The target is a toxin from Actinomycetes, possibly a single domain of it.

Target sequence: MYYSPCSTKLTARSTVTVRIHPRVAAKHPEISDDDVRSVFMSALRSRARDTDPVQWVGVGIDGNGRILEFIAVETSDGDWLVFHAMPATKKVLQEIGLRR

Starting binder sequence: PKEVLKRIFKEALDIAEKNIEDLAEAFGGSKKERKKLVKNMKKVIKKLKKGSLKDFLKKLPEVEKQKEITAEKILYTAIKNIIEEKLREYIDSQ

Structure prediction before any mutation:
Amino acid sequence: MYYSPCSTKLTARSTVTVRIHPRVAAKHPEISDDDVRSVFMSALRSRARDTDPVQWVGVGIDGNGRILEFIAVETSDGDWLVFHAMPATKKVLQEIGLRR
Amino acid sequence: PKEVLKRIFKEALDIAEKNIEDLAEAFGGSKKERKKLVKNMKKVIKKLKKGSLKDFLKKLPEVEKQKEITAEKILYTAIKNIIEEKLREYIDSQ
């Protein structure tokens, strides 16, 4: 089953910070931090990877109607770092179960 | 103002409508499922164009709680995020 990684903290607690790693904008200058944050906060599908720390890979729709993928980790304070975001690829869509 | 919100809602619907094929490609499974998703999203957009932003916002929480990725959930998510972006742009421009 797939869950949004941040939904429990935001709906229950309110003050979770979502930071966007600067390399996202460096690689994809057309994608703003607000676009990434919107996708992370409203992810339609996400999946935890078997990594340490656990990486959450997901997909959503940004404020420009673009379909973005992301990868995020929860930091020690219960905040989030999104360190990857770009237009959704087939590989990620397959990984999270949206494509065969 | 009310006029700005109505314009932003119309623009968000137009942007979401233009993206229906891309959304179905990303969120549809088989070719048959993608075709059905396109048809359902077109129906949802047509219904939303007949309503108001107030009607959209009233239904939005119920749609967001859906566990299944339906045409309605995809479009409501997209339209919400587009509206928020356009409101931010408007406020920043004042």

All structures and binding changes here come from a model's predictions for each variant, not from measurements.

Q: The starting minibinder is the first template, the design to beat. Its A78, in helix 4, rests against target I61. What does A78V do?

A: Computed binding goes down sharply, and the model cannot place the binder reliably. The helix probably lies too close to the target here to admit a branched side chain.

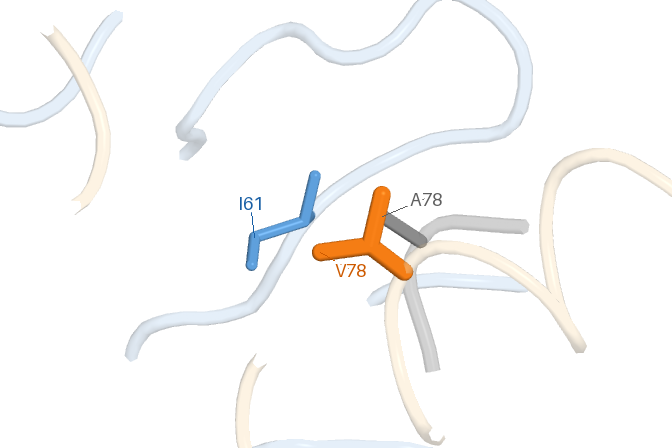
A78V beside target I61, with the old side chain in gray, the new one in orange and the target residue in blue. In every panel, a dashed line is a polar contact in that particular model; the description keeps to bonds found in a majority of the models.

Q: Binder R88, also in helix 4, lies against target D34 and forms a salt bridge with it. How does R88Y fare?

A: It underperforms in silico. The tyrosine finds no lasting partner. Elsewhere, binder N19 gains a hydrogen bond to the backbone of target G65, while binder F27 loses touch with target I67. Both the missing charge pair and this rearrangement may contribute.

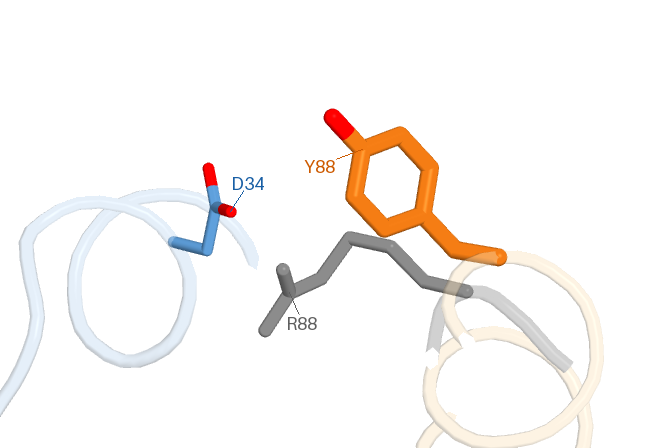
R88Y with target D34.

Q: N81, in the binder's helix 4, hydrogen-bonds to target S42 and to the backbone of target I61. What follows from N81M?

A: The replacement is predicted to impair binding severely, leaving no dependable pose. Methionine cannot reproduce the amide's hydrogen bonds, which likely hold the helix in register.

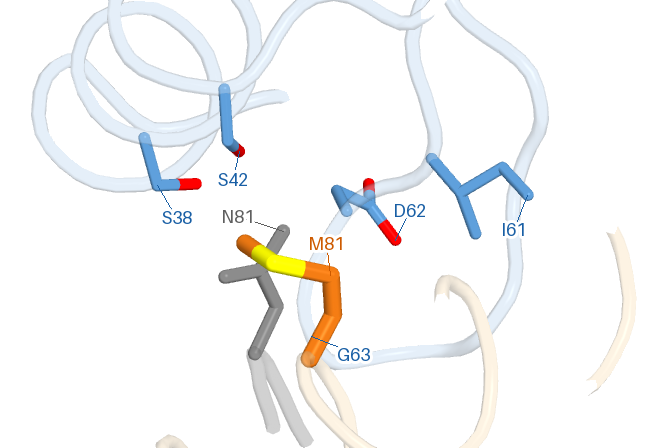
N81M among target S38, S42, I61, D62 and G63.

Q: From helix 1, binder F27 reaches a hydrophobic patch made of target L44, V59, I61, I67 and L98. What happens with F27I?

A: Computed binding is about level, and the template keeps F27. Isoleucine reaches only target I67. Binder N19 now meets target G65, binder I69 trades target R45 for L98, and binder R88 loses its salt bridge. The new packing may offset the losses.

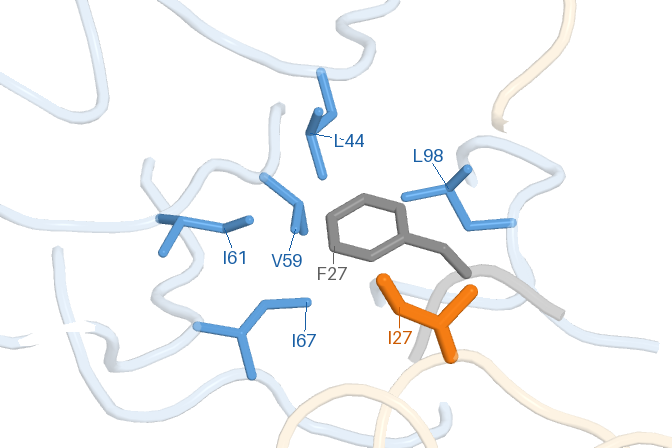
F27I with target L44, V59, I61, I67 and L98.

Q: Binder I74, in helix 4, only grazes target L44 and I61. What is the effect of I74M?

A: Computed binding falls steeply, and no trustworthy pose emerges. Such light contacts do not explain the loss. Isoleucine's shape may instead help arrange the binder's own side chains.

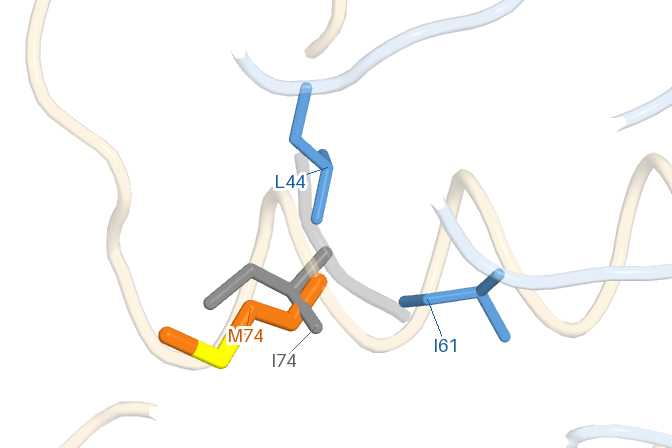
I74M near target L44 and I61.

Q: I74F puts an aromatic ring at that same position on the edge of target L44 and I61. How does it compare with the template?

A: It underperforms badly in silico, with the binder's placement uncertain. Hydrophobic character alone seems insufficient here, which again points to shape.

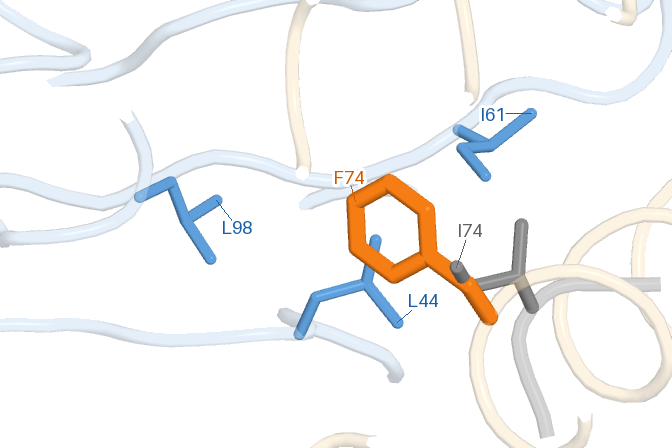
I74F near target L44, I61 and L98.

Q: N81I exchanges the binder's hydrogen-bonding partner for target S42 and I61 for a branched hydrocarbon. What results?

A: Computed binding goes far down, and the model settles on no convincing complex. Isoleucine is close to asparagine in size, so the loss of the polar group is a likely cause.

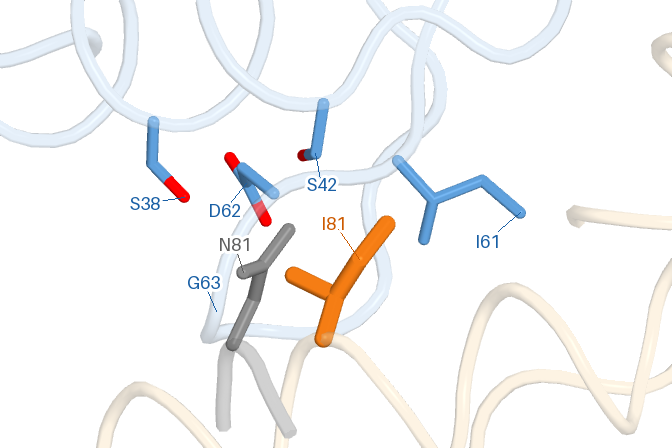
N81I among target S38, S42, I61, D62 and G63.

Q: I69, in a binder loop, leans on target L44 and R45. What does I69Q do?

A: This step is predicted to impair binding greatly and gives no reliable pose. A polar amide is probably a poor cover for the leucine and the nonpolar stem of the arginine.

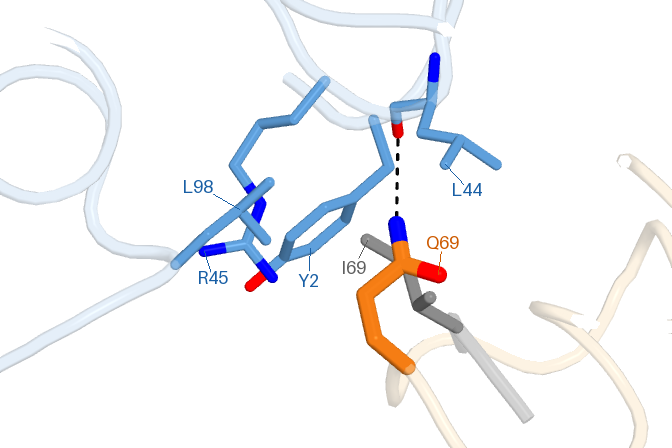
I69Q with target Y2, L44, R45 and L98.

Q: N81R offers a long, charged hydrogen-bond donor where the binder's asparagine meets target S42 and I61. How does it fare?

A: It underperforms by a wide margin in silico, and its docking is unresolved. Polarity alone appears insufficient: the site seems to need the short reach and geometry of asparagine.

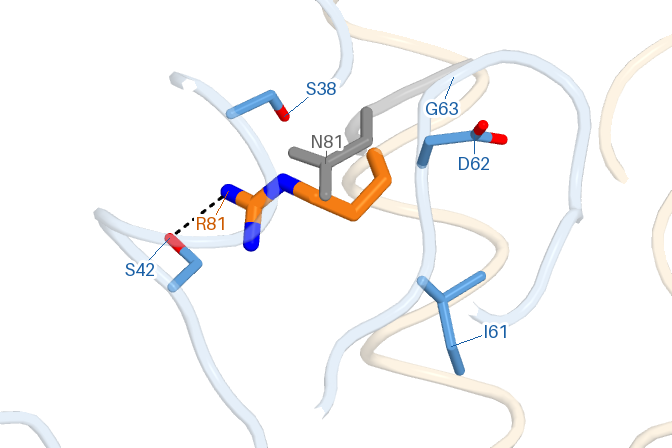
N81R among target S38, S42, I61, D62 and G63.

Q: Binder N19, in helix 1, lightly brushes target N64 and G65. What comes of N19D?

A: Computed binding drops heavily, with no credible pose. Because the shape hardly changes, the new negative charge is the likely problem, though the faint contacts cannot confirm this.

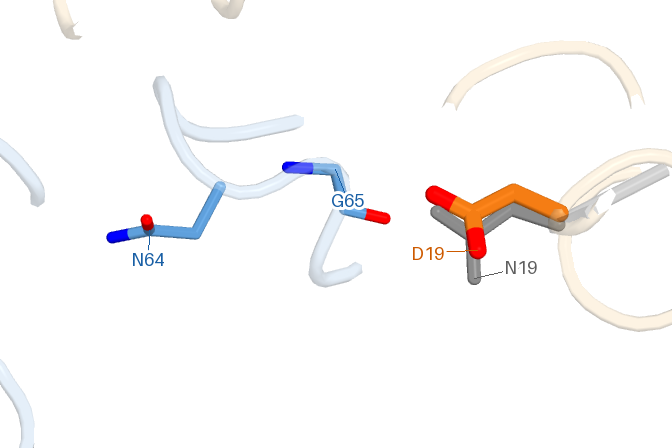
N19D laid onto the template's pose, beside target N64 and G65.

Q: I74Y brings a hydroxyl-bearing ring to the binder position that skims target L44 and I61. What happens?

A: Computed binding goes down. The binder adopts another pose, in which the tyrosine has no persistent target contact. This fits the idea that isoleucine supports the original arrangement indirectly.

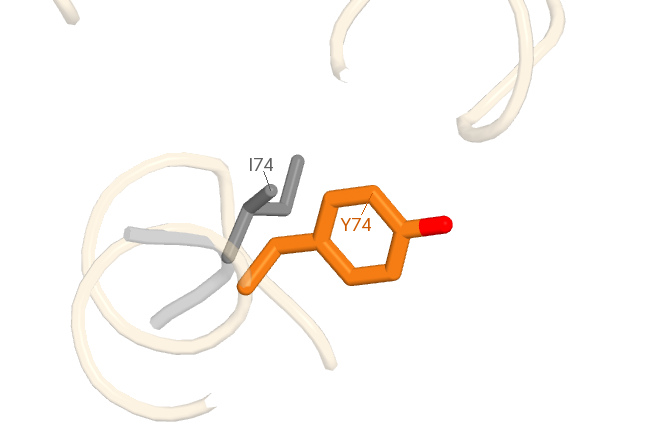
I74Y with the template laid onto the new pose, where no target residue is near enough to draw.

Q: Binder R34, in helix 2, sits close to target R99, another arginine. What is the effect of R34Q?

A: It outperforms the template by a wide margin in silico and becomes the new template. The glutamine makes no stable contact with the target, so the gain probably comes from removing repulsion between two positive charges.

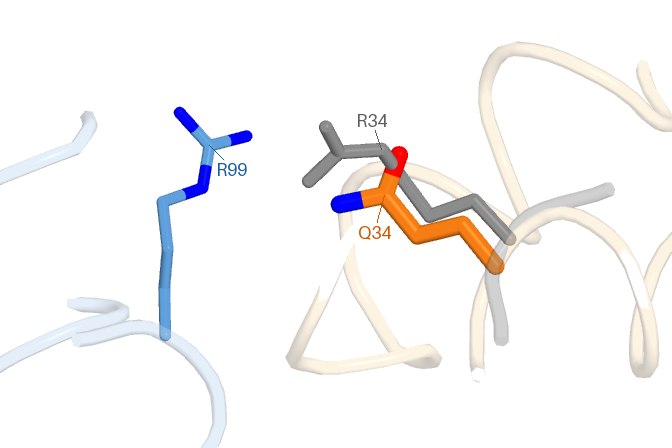
R34Q with target R99.

Q: With Q34 in place, I74E puts an acid where the binder's isoleucine just reaches target L44 and I61. How does this step turn out?

A: It is predicted to impair binding severely. The binder docks differently, and the glutamate holds no steady target contact. Like the other replacements here, it lacks isoleucine's shape, and its charge may also be unwelcome beside nonpolar residues.

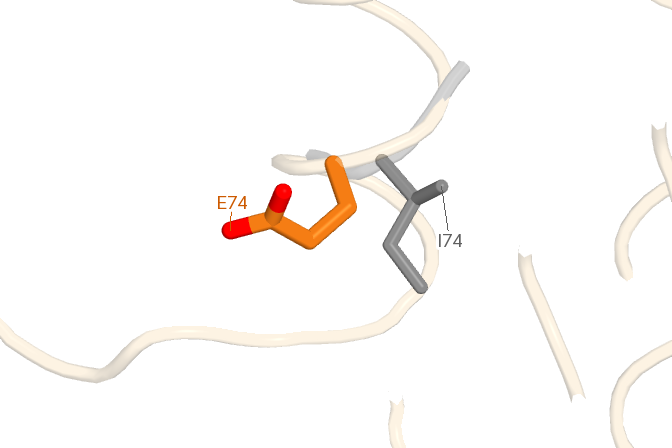
I74E with the template laid onto the new pose, where no target residue is near enough to draw.

Q: L23, in the binder's helix 1, nestles against target I61 and I67. What does L23Y do?

A: Computed binding goes up, and Y23 joins Q34 in the template. The tyrosine keeps both contacts, extends to target G65 and hydrogen-bonds to its backbone. The ring likely preserves the hydrophobic packing while the hydroxyl uses backbone that glycine leaves accessible.

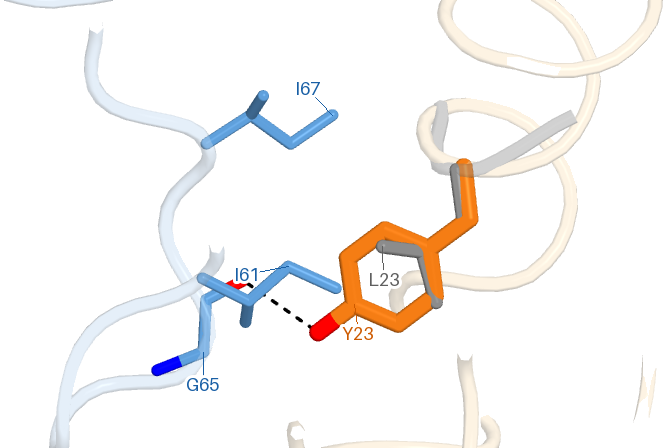
L23Y with target I61, G65 and I67.

Q: In this template, binder N19 makes only glancing contact with target G65. What follows from N19S?

A: Computed binding is essentially unchanged, so N19 stays. Serine touches target G65 just as lightly. Taken with N19D, this suggests that the position accepts a small neutral polar residue more readily than an acid.

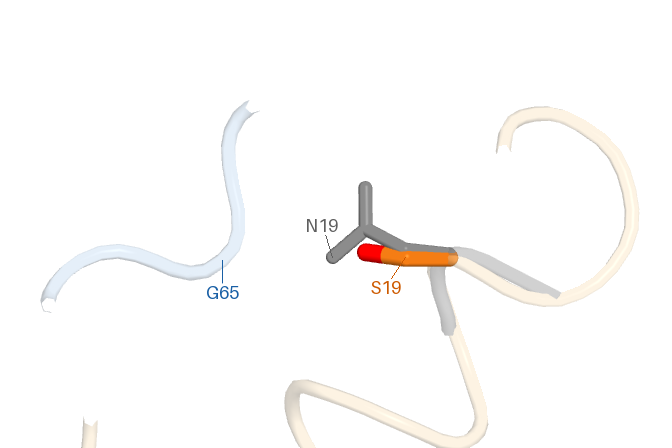
N19S beside target G65.

Q: Binder A26, in helix 1, now tucks against target I67 and L93. How does A26E fare?

A: It underperforms heavily in silico. The pose changes, and the glutamate finds no consistent target partner. A long, charged side chain probably cannot fit where a methyl group meets hydrophobic surface.

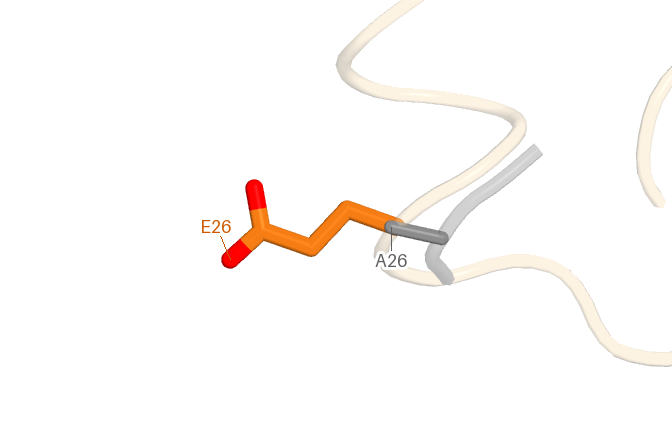
A26E with the template laid onto the new pose, where no target residue is near enough to draw.

Q: Binder D22, in helix 1, scarcely reaches target I67. What happens with D22V?

A: Computed binding holds about steady, and the template keeps D22. Valine also only grazes target I67, while binder A26 loses its contact with that residue. The position seems too peripheral for a hydrophobic side chain to add much.

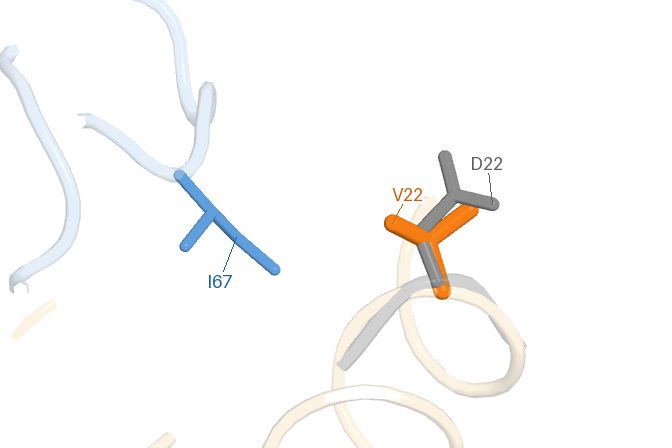
D22V beside target I67.

The best design overall carries L23Y/R34Q and far outperforms the start in silico, with a confidently predicted interface.

Its sequence: PKEVLKRIFKEALDIAEKNIEDYAEAFGGSKKEQKKLVKNMKKVIKKLKKGSLKDFLKKLPEVEKQKEITAEKILYTAIKNIIEEKLREYIDSQ

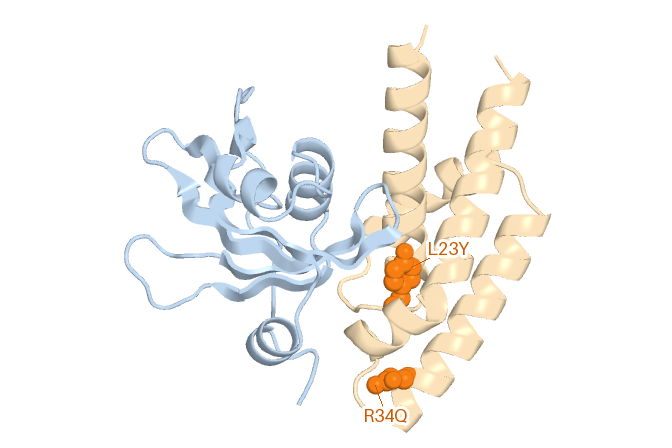
The whole final complex, with the target in pale blue, the binder in pale orange and the L23Y/R34Q side chains as orange spheres.

The predictions favor a binder that covers the target's hydrophobic patch around L44, I61 and I67 and makes hydrogen bonds along its rim. On binder helix 1, that means tyrosine at 23 to reach the target backbone, a small residue at 26, and a hydrophobic one at 27, where phenylalanine and isoleucine do about equally well. The binder's loop is best with nonpolar I69. On helix 4, K73, T77 and I82 supply packing, though no step tests them, and the model prefers isoleucine at 74, alanine at 78 and asparagine at 81 over every alternative tried.

The predictions also favor neutral glutamine over arginine at binder position 34, near target R99, which forms a salt bridge with binder E25. Arginine is preferred to tyrosine at binder position 88, opposite target D34. They argue against acids at binder positions 19, 26 and 74, extra bulk at 78, and a polar residue at 69. Light contact with the target does not make a position safe to change, as the predicted losses at binder N19 and I74 show.